Scientist: The target is a Gene product 88 domain-containing protein from Actinomycetes, possibly just one domain of it: MTDTKSGTRRWLLTQNRQLRQEGIFNWPLPAFAGRLEDGRTYNTCPEAGACARLCYARTGTYRFRNVLDAHERNLKMILDTLDEWEQQMSEELRHKRYQGKWIRLHDSGDFFSNDYLAAWLRIMRSAPDGVRFYCYTKAVSRFRQLVEPDPPKNFLWCYSLGGTEDHMLDLESERHAEVFHNVEALEAAGYSDQTESDLLAVLGPERVGIPANPIKHLLKRQGLETFGSLQRKMDAEREARKQRATKKAEAFPVPTPPG

The starting binder is a nanobody: QVQLVESGGGLVQPGGSLRLSCAASGFTFEIVFETWVRQAPGKGPEWIATILESGAAFYDDSTKGRFTISRDNAKNTLYLQMTSLKPEDTALYYCAKLVIRTDTGRRRHTDYRGPGTQVTVSS

Predicted complex (target, then binder):
């Protein structure tokens, strides 16, 4: 990949003004579930739970068609040309513009498959010294399997509450993020406000507090709950439903066929 | 048993300096990074600085230029050098370490923190 002509070069990684000020580049995917123009459906965060009902990543500029188109182009590279994308990303990260910088994975989307995460892990391990990566993720079991046994030295992560795998986390000993309705609530719960710097997800205190974006209809749905507390309620309802179904099956058993 | 113990706090006048220390014992784990955090009464924890195992350091904007994080490998001690102290720096200061633990056959990132040392800046 060549890096000079007329002062422009097409880069895979992107920045907005705030990320540039912090030395952060981003690789975004479309948020959660959707459908590509070729008819294929996708889900970039299969472990999303309560957070899917309060999908703040689908608000503001993320609603614009041109932004979604760019994110879906990224996803198609992963789905259709993973090996070529892996090579291209590895080559791009050797450029000096990334020295001493952070790569965020992802401001929307998650590590939705083993092959995709494995490709990123190879990229991280081959990256030049001084290129660093971080993420939020709800993919607890995938990280337990693929990352935690031998994490790349340049990769830090924070588990994000509001997913179907929240129950796997030890919140007393593992770094995690919780979305509260406001700053006062997160401070009262002993969480640190993340809003001053995106890097606080992985460089600051281990209980990461995120105040909900002030989007009126989403705040109304969330009420005074956190993403984690909503997820625990959803898990309890699912378990109660299973127990009712089990008691019904025990009350009306199907006869065993004669052997 | 893992223990982190901070020292070096105390009462100091505005404009003064202090050096905080964090001594670690019982650590048999790979250290990923080391961090200073402070907490004032009635407020949430506030990140100050983090130093990676590589020596790269990162600072919160409010203390950048006045506070310096460092590590003495020979003494196995983390430091926070504070200068130009202001009354708003009054807080409990504690160190934390992110480590990789191997238990039950898995390597996991775990945070440990100490009880803290009080810094009071008052005229």

Where do they meet?

Colleague: The binder's framework and its CDR1 and CDR2 loops cover a largely hydrophobic patch around target Leu156, Leu203 and Pro205, bordered by Trp102 and Arg132. CDR3 reaches a more charged area that includes target Arg144, Glu148, Arg175 and Glu206. Numbering is sequential along each chain and follows no antibody scheme. All structures and outcomes here are computational predictions, not measurements.

Scientist: What does Ala56Asp/Arg106Gly do to the starting binder?

Colleague: Ala56 in CDR2 only grazes target Arg132, as Arg106 in CDR3 does target Arg144. The mutant scores above the start and becomes the working design. Asp56 forms a salt bridge with Arg132, while Gly106 makes no lasting contact. Binder Arg108 also settles against Arg144, and binder Asp111 gains a backbone hydrogen bond with target Ser173. The new charge pair plausibly helps, but neither change is tested alone.

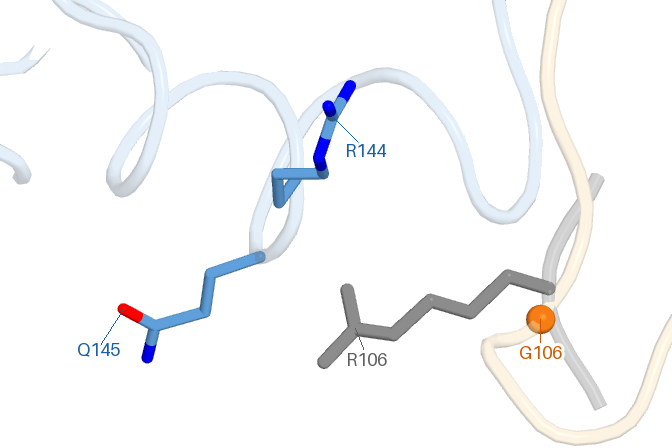
Arg106Gly near target Arg144 and Gln145, with the old side chain in gray, the new residue in orange and target residues in blue. Throughout, dashed lines are the polar contacts of just the one model drawn; some don't hold up in repeat predictions, and the text doesn't count them.

Scientist: What about Asp111Ser?

Colleague: Besides that backbone bond, Asp111 in CDR3 has a salt bridge with target Arg175 and lies against the like-charged target Glu206. The change is strongly disfavored by the calculation. No reliable binding pose emerges, so the salt bridge may be an important anchor in this version of the binder.

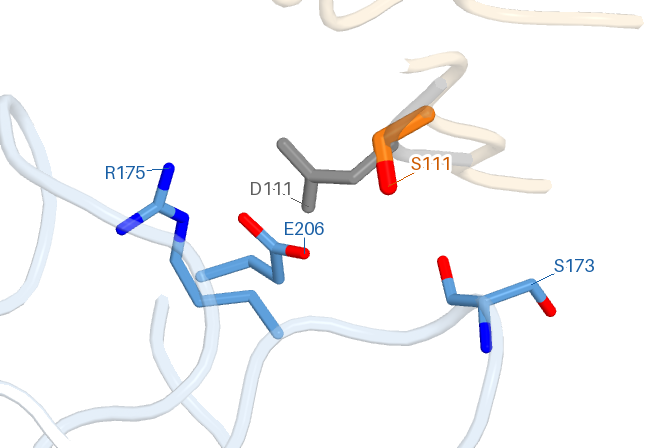
Asp111Ser overlaid on the working design's pose, with target Ser173, Arg175 and Glu206.

Scientist: And the combination Thr50Leu/Asp111Ser?

Colleague: Thr50 in CDR2 rests on target Leu203 and hydrogen-bonds to its backbone, while Asp111 meets target Ser173, Arg175 and Glu206. The pair is predicted to be tolerated, scoring about level, and the working design stays. The binder docks differently, with Leu50 against target Arg132 and Ser111 just brushing Leu203. That rearrangement may explain why losing the aspartate costs little here.

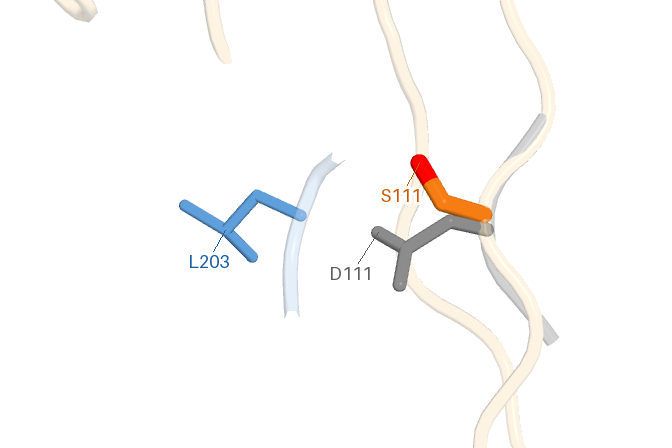
Asp111Ser near target Leu203, with the old binder overlaid on the new pose.

Scientist: How does Asp56Arg/Arg107Phe fare?

Colleague: Asp56 pairs with target Arg132, and Arg107 in CDR3 lies on target Pro149, hydrogen-bonding to its backbone. This mutant scores far below the working design and cannot be placed with confidence. Arg56 would face another positive charge, and a phenylalanine side chain cannot donate a hydrogen bond, so either could be responsible.

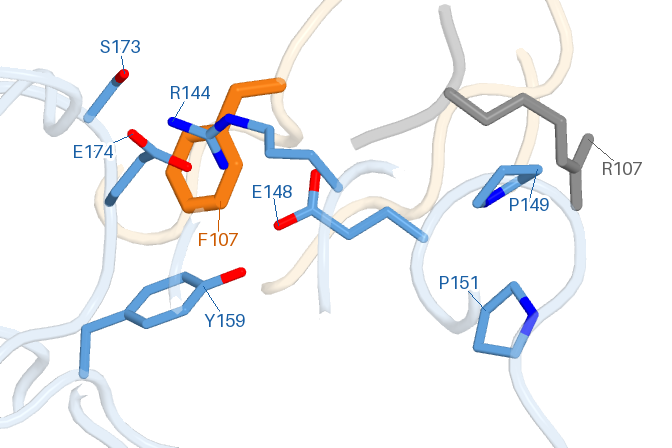
Arg107Phe overlaid on the working design's pose, near target Arg144, Glu148 and Pro149.

Scientist: What happens with Phe58Met/Leu98Phe/Asp111His?

Colleague: Phe58 in CDR2 sits against target Trp102 and Leu203, Leu98 in CDR3 skims target Leu156, and Asp111 bridges to target Arg175. The mutant is inferior by the score. Met58 keeps the same partners, Phe98 lies on Arg175, and His111 touches target Ser173 and hydrogen-bonds to target Glu206. Binder Arg108 trades its contact with target Arg144 for a salt bridge with target Glu174. Losing the Asp111 bridge or the ring at 58 may outweigh the gains.

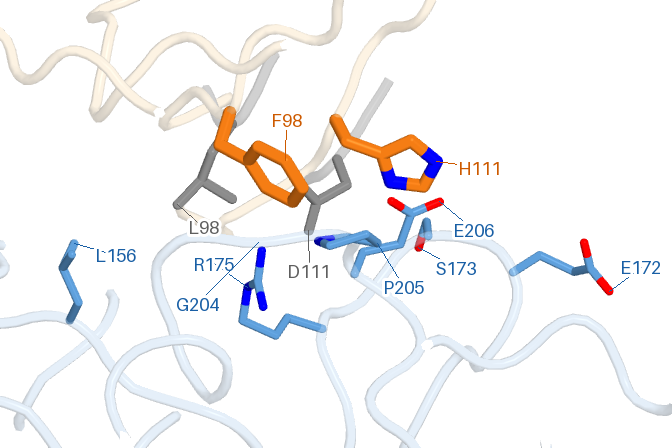
Asp111His and Leu98Phe with target Leu156, Ser173, Arg175 and Glu206.

Scientist: What about Val32Trp/Phe33Tyr in CDR1?

Colleague: Val32 hardly reaches target Leu156, whereas Phe33 nestles against target Leu156, Val202 and Leu203. The pair is disfavored by the calculation. Trp32 spreads over target Pro151, Pro152 and Lys153, and Tyr33 keeps Leu156 while hydrogen-bonding to target Arg175 and the Val202 backbone. Target Pro205 switches partners from binder Trp47 to Pro45. These contacts do not readily explain the decline.

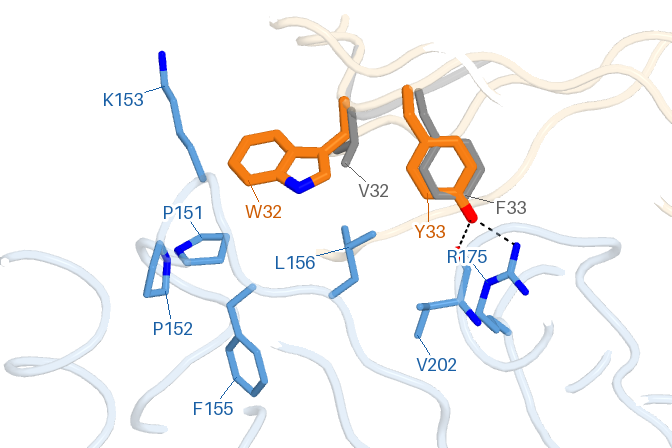
Phe33Tyr and Val32Trp with target Pro151, Lys153, Leu156, Arg175 and Val202.

Scientist: And Val32Thr/Phe33Leu/Asp56Tyr?

Colleague: This replaces the same two neighbors of target Leu156, plus the aspartate paired with target Arg132. It is predicted to be severely damaging, and no dependable pose results. Removing the salt bridge is one possible cause, though this mutant cannot separate the three changes.

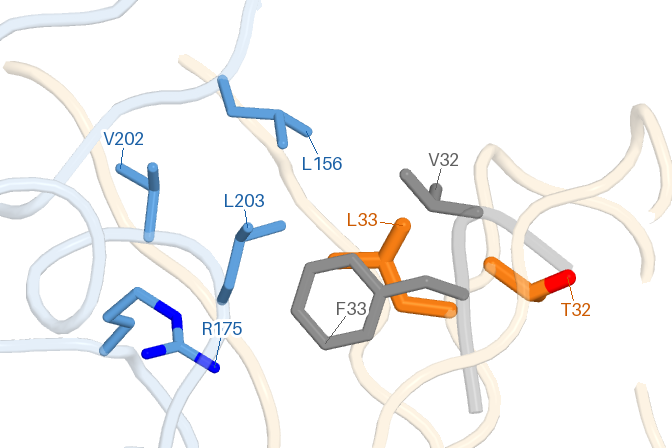
Phe33Leu and Val32Thr overlaid on the working design's pose, near target Leu156, Val202 and Leu203.

Scientist: What does Phe33Leu do alone?

Colleague: It removes the ring that contacts target Leu156, Val202 and Leu203. The change is favored by the calculation and joins the working design. Leu33 retains only Leu156, binder Leu52 leaves target Arg132, and binder Asp111 loses its bridge to target Arg175. Lost contacts do not explain a gain, though a smaller hydrophobic side chain may fit more easily. The preceding mutant's decline therefore probably involves its other changes.

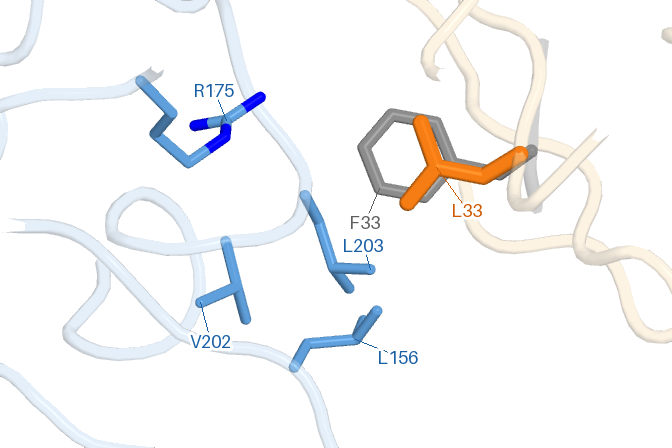
Phe33Leu with target Leu156, Arg175, Val202 and Leu203.

Scientist: How about Phe58Glu/Arg108Asp/Thr110Leu?

Colleague: Phe58 covers target Trp102 and Leu203. In CDR3, Arg108 lies along target Arg144 and forms a salt bridge with target Glu148, while Thr110 grazes target Ser173. The mutant scores far below the working design, with no trustworthy pose. Glu58 would put a charge on a hydrophobic surface and Asp108 would face an acid, both plausible penalties.

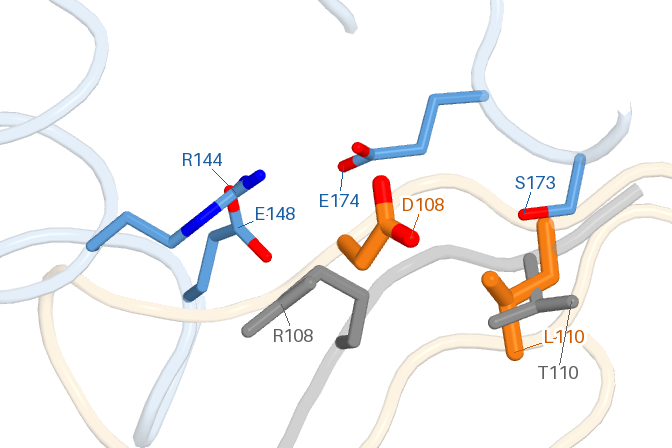
Arg108Asp and Thr110Leu overlaid on the working design's pose, with target Arg144, Glu148, Ser173 and Glu174.

Scientist: What comes of Leu98Phe/His109Gln/Asp111Ser, all in CDR3?

Colleague: Leu98 now has no stable contact, His109 rests on target Trp157, and Asp111 holds the target Ser173 backbone while lying against target Glu206. The mutant is superior by the score and becomes the working design. Phe98 leans on target Arg175, Gln109 keeps Trp157, and Ser111 retains the backbone bond and hydrogen-bonds to Glu206. Binder Leu52 regains target Arg132.

With the Arg175 salt bridge already gone, serine may now relieve charge repulsion at little cost, unlike before. Still, the credit belongs to the three changes together.

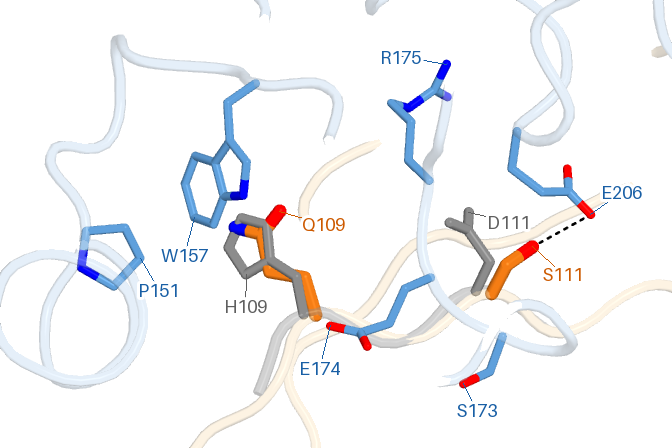
Asp111Ser and His109Gln with target Trp157, Ser173, Arg175 and Glu206.

Scientist: What about Leu52Ala/Phe58Ile?

Colleague: In CDR2, Leu52 touches target Arg132, and Phe58 touches target Trp102 and Leu203. The pair is heavily disfavored by the calculation, and its placement is uncertain. Both side chains shrink, which suggests that hydrophobic character without enough reach is insufficient at one or both positions.

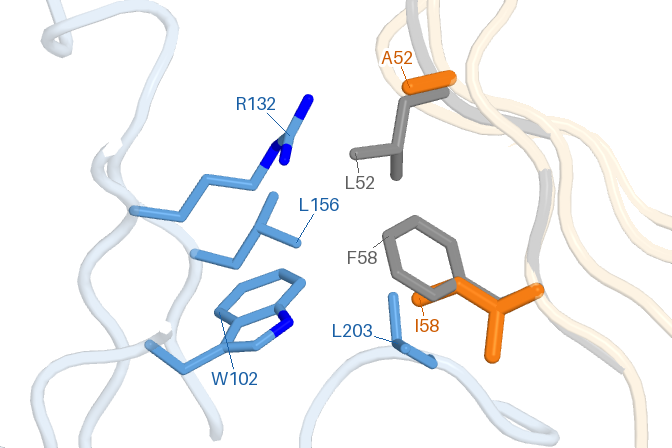
Phe58Ile and Leu52Ala overlaid on the working design's pose, with target Trp102, Arg132 and Leu203.

Scientist: And Arg108Asn?

Colleague: Arg108 pairs with target Glu148 and lies against target Glu174 and Arg144, despite the latter's positive charge. The change is predicted to be highly damaging. Asn108 scarcely reaches Glu148, and a new contact between binder Leu52 and target Trp102 does not compensate. Arginine's length and charge probably matter more than any repulsion from Arg144.

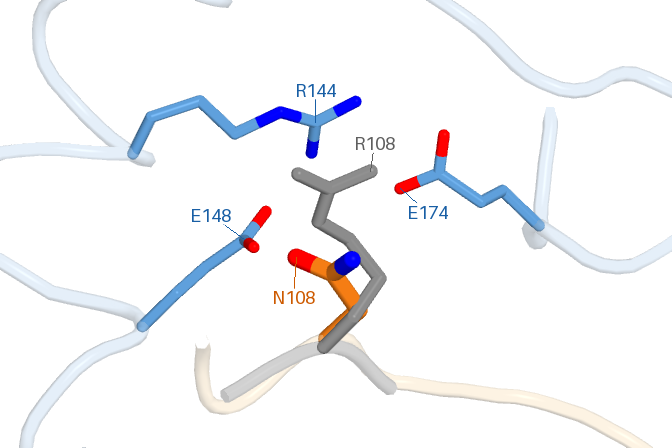
Arg108Asn with target Arg144, Glu148 and Glu174.

Scientist: How does Asp56Glu compare?

Colleague: Asp56 rests against target Arg132 and forms a salt bridge with it. The mutant scores about the same, so the working design keeps aspartate. Glu56 preserves the bridge, suggesting that charge matters more here than exact length.

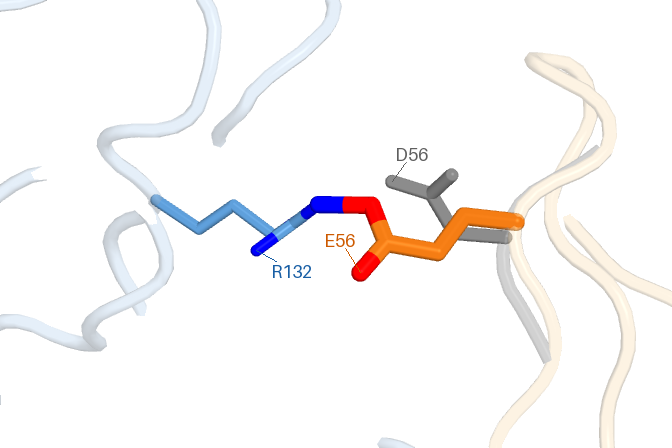
Asp56Glu with target Arg132.

Scientist: What does Thr50Asp/Gln109Val do?

Colleague: Thr50 contacts target Leu203 and bonds to its backbone, while Gln109 lies on target Trp157. The mutant is far inferior by the score and has no convincing pose. Burying an aspartate beside Leu203 could be costly, and the short, branched valine might fit Trp157 poorly.

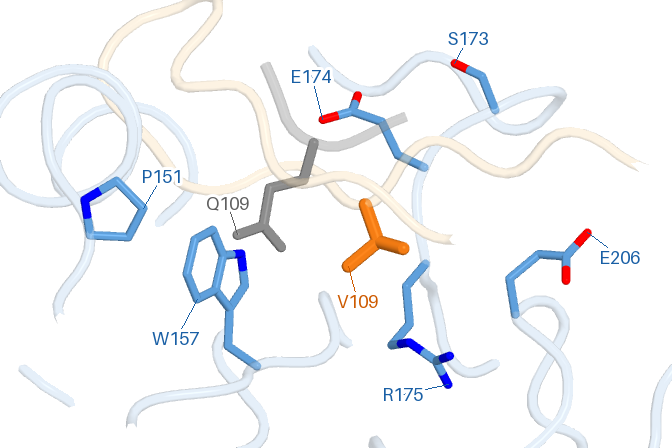
Gln109Val overlaid on the working design's pose, near target Pro151, Trp157 and Ser173.

Scientist: And Thr50Arg/Leu52Phe/Arg107Trp?

Colleague: The old residues meet target Leu203, Arg132 and Pro149, respectively. This combination is strongly disfavored by the calculation, leaving the binding mode unresolved. All three replacements are bulkier, so crowding is a reasonable guess, but no single change can be blamed.

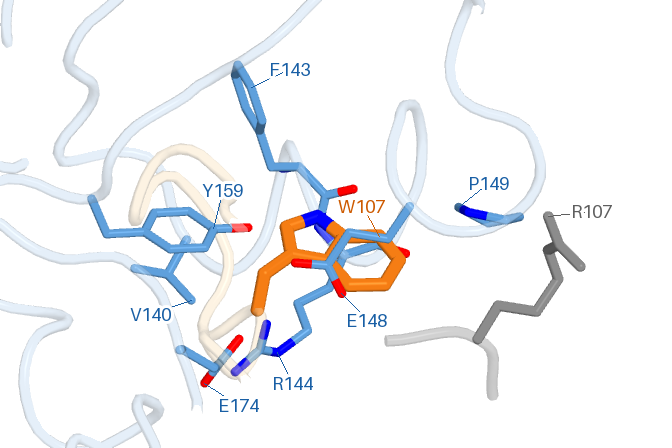
Arg107Trp overlaid on the working design's pose, near target Phe143, Arg144, Glu148 and Pro149.

Scientist: What happens with Arg108Gly?

Colleague: It removes the side chain that meets target Arg144, Glu148 and Glu174. The mutant scores far below the working design. Gly108 makes a backbone hydrogen bond to Glu148, but the salt bridge is gone, and binder Arg107 leaves target Pro149 for the like-charged Arg144. As with asparagine, losing the long, positive side chain is the likely cause, and glycine may also loosen the loop.

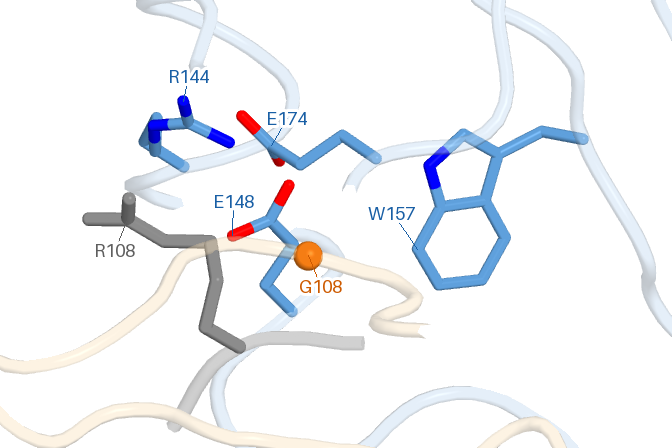
Arg108Gly with target Arg144, Glu148, Trp157 and Glu174.

Scientist: What about Ser111Tyr?

Colleague: Ser111 hydrogen-bonds to target Glu206 and pairs backbone to backbone with target Ser173. The change is predicted to be very damaging. Tyr111 keeps the backbone bond and still touches Glu206, but no longer hydrogen-bonds to it. The large ring probably carries the hydroxyl out of position.

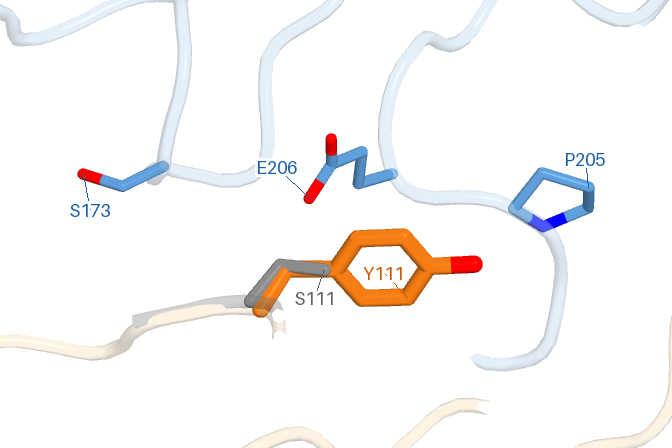
Ser111Tyr with target Ser173, Pro205 and Glu206.

Scientist: Which design is best overall?

Colleague: The working design carrying Phe33Leu/Ala56Asp/Leu98Phe/Arg106Gly/His109Gln/Asp111Ser scores far above the start, with a confidently predicted interface. Its sequence is: QVQLVESGGGLVQPGGSLRLSCAASGFTFEIVLETWVRQAPGKGPEWIATILESGDAFYDDSTKGRFTISRDNAKNTLYLQMTSLKPEDTALYYCAKFVIRTDTGGRRQTSYRGPGTQVTVSS

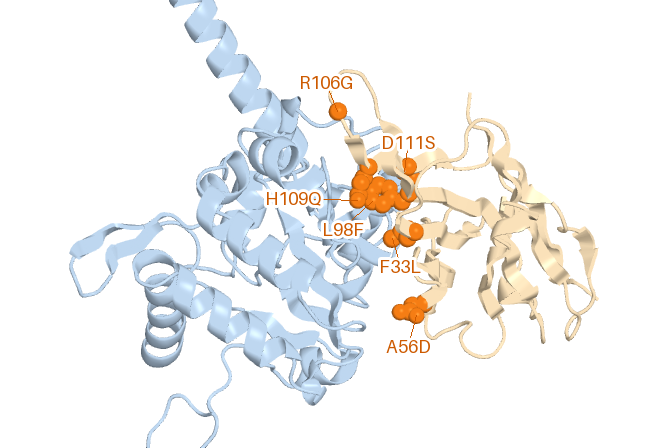
The whole final complex, with the target in pale blue, the binder in pale orange and side chains that differ from the start as orange spheres.

Scientist: So what does this target want from a binder?

Colleague: The predictions favor an uncharged, mostly hydrophobic cover around target Leu203, supplied by binder Trp47, Thr50 and Phe58, with the first two also hydrogen-bonding to its backbone. Binder Val37 and Pro45 extend the interface to target Pro205 and Tyr191, although these framework positions, like Trp47, go untested. At binder position 33, leucine is preferred to phenylalanine against target Leu156. Target Arg132 appears to suit binder Leu52 together with either acidic residue at 56.

In CDR3, the clearest predicted preferences are arginine at 108, reaching target Glu148, and a small hydrogen-bond donor at 111, facing target Glu206. Serine fills that role in the design that also has Leu33, Phe98 against target Arg175 and Gln109 against target Trp157. Binder Arg107 holds target Pro149.

The predictions argue against shortening and neutralizing Arg108 or putting a bulky tyrosine at 111. Less certainly, because the changes come in groups, they discourage charges at 50 or 58, shrinking 52 and 58 together, enlarging 32 and 33 together, and giving up the acid at 56.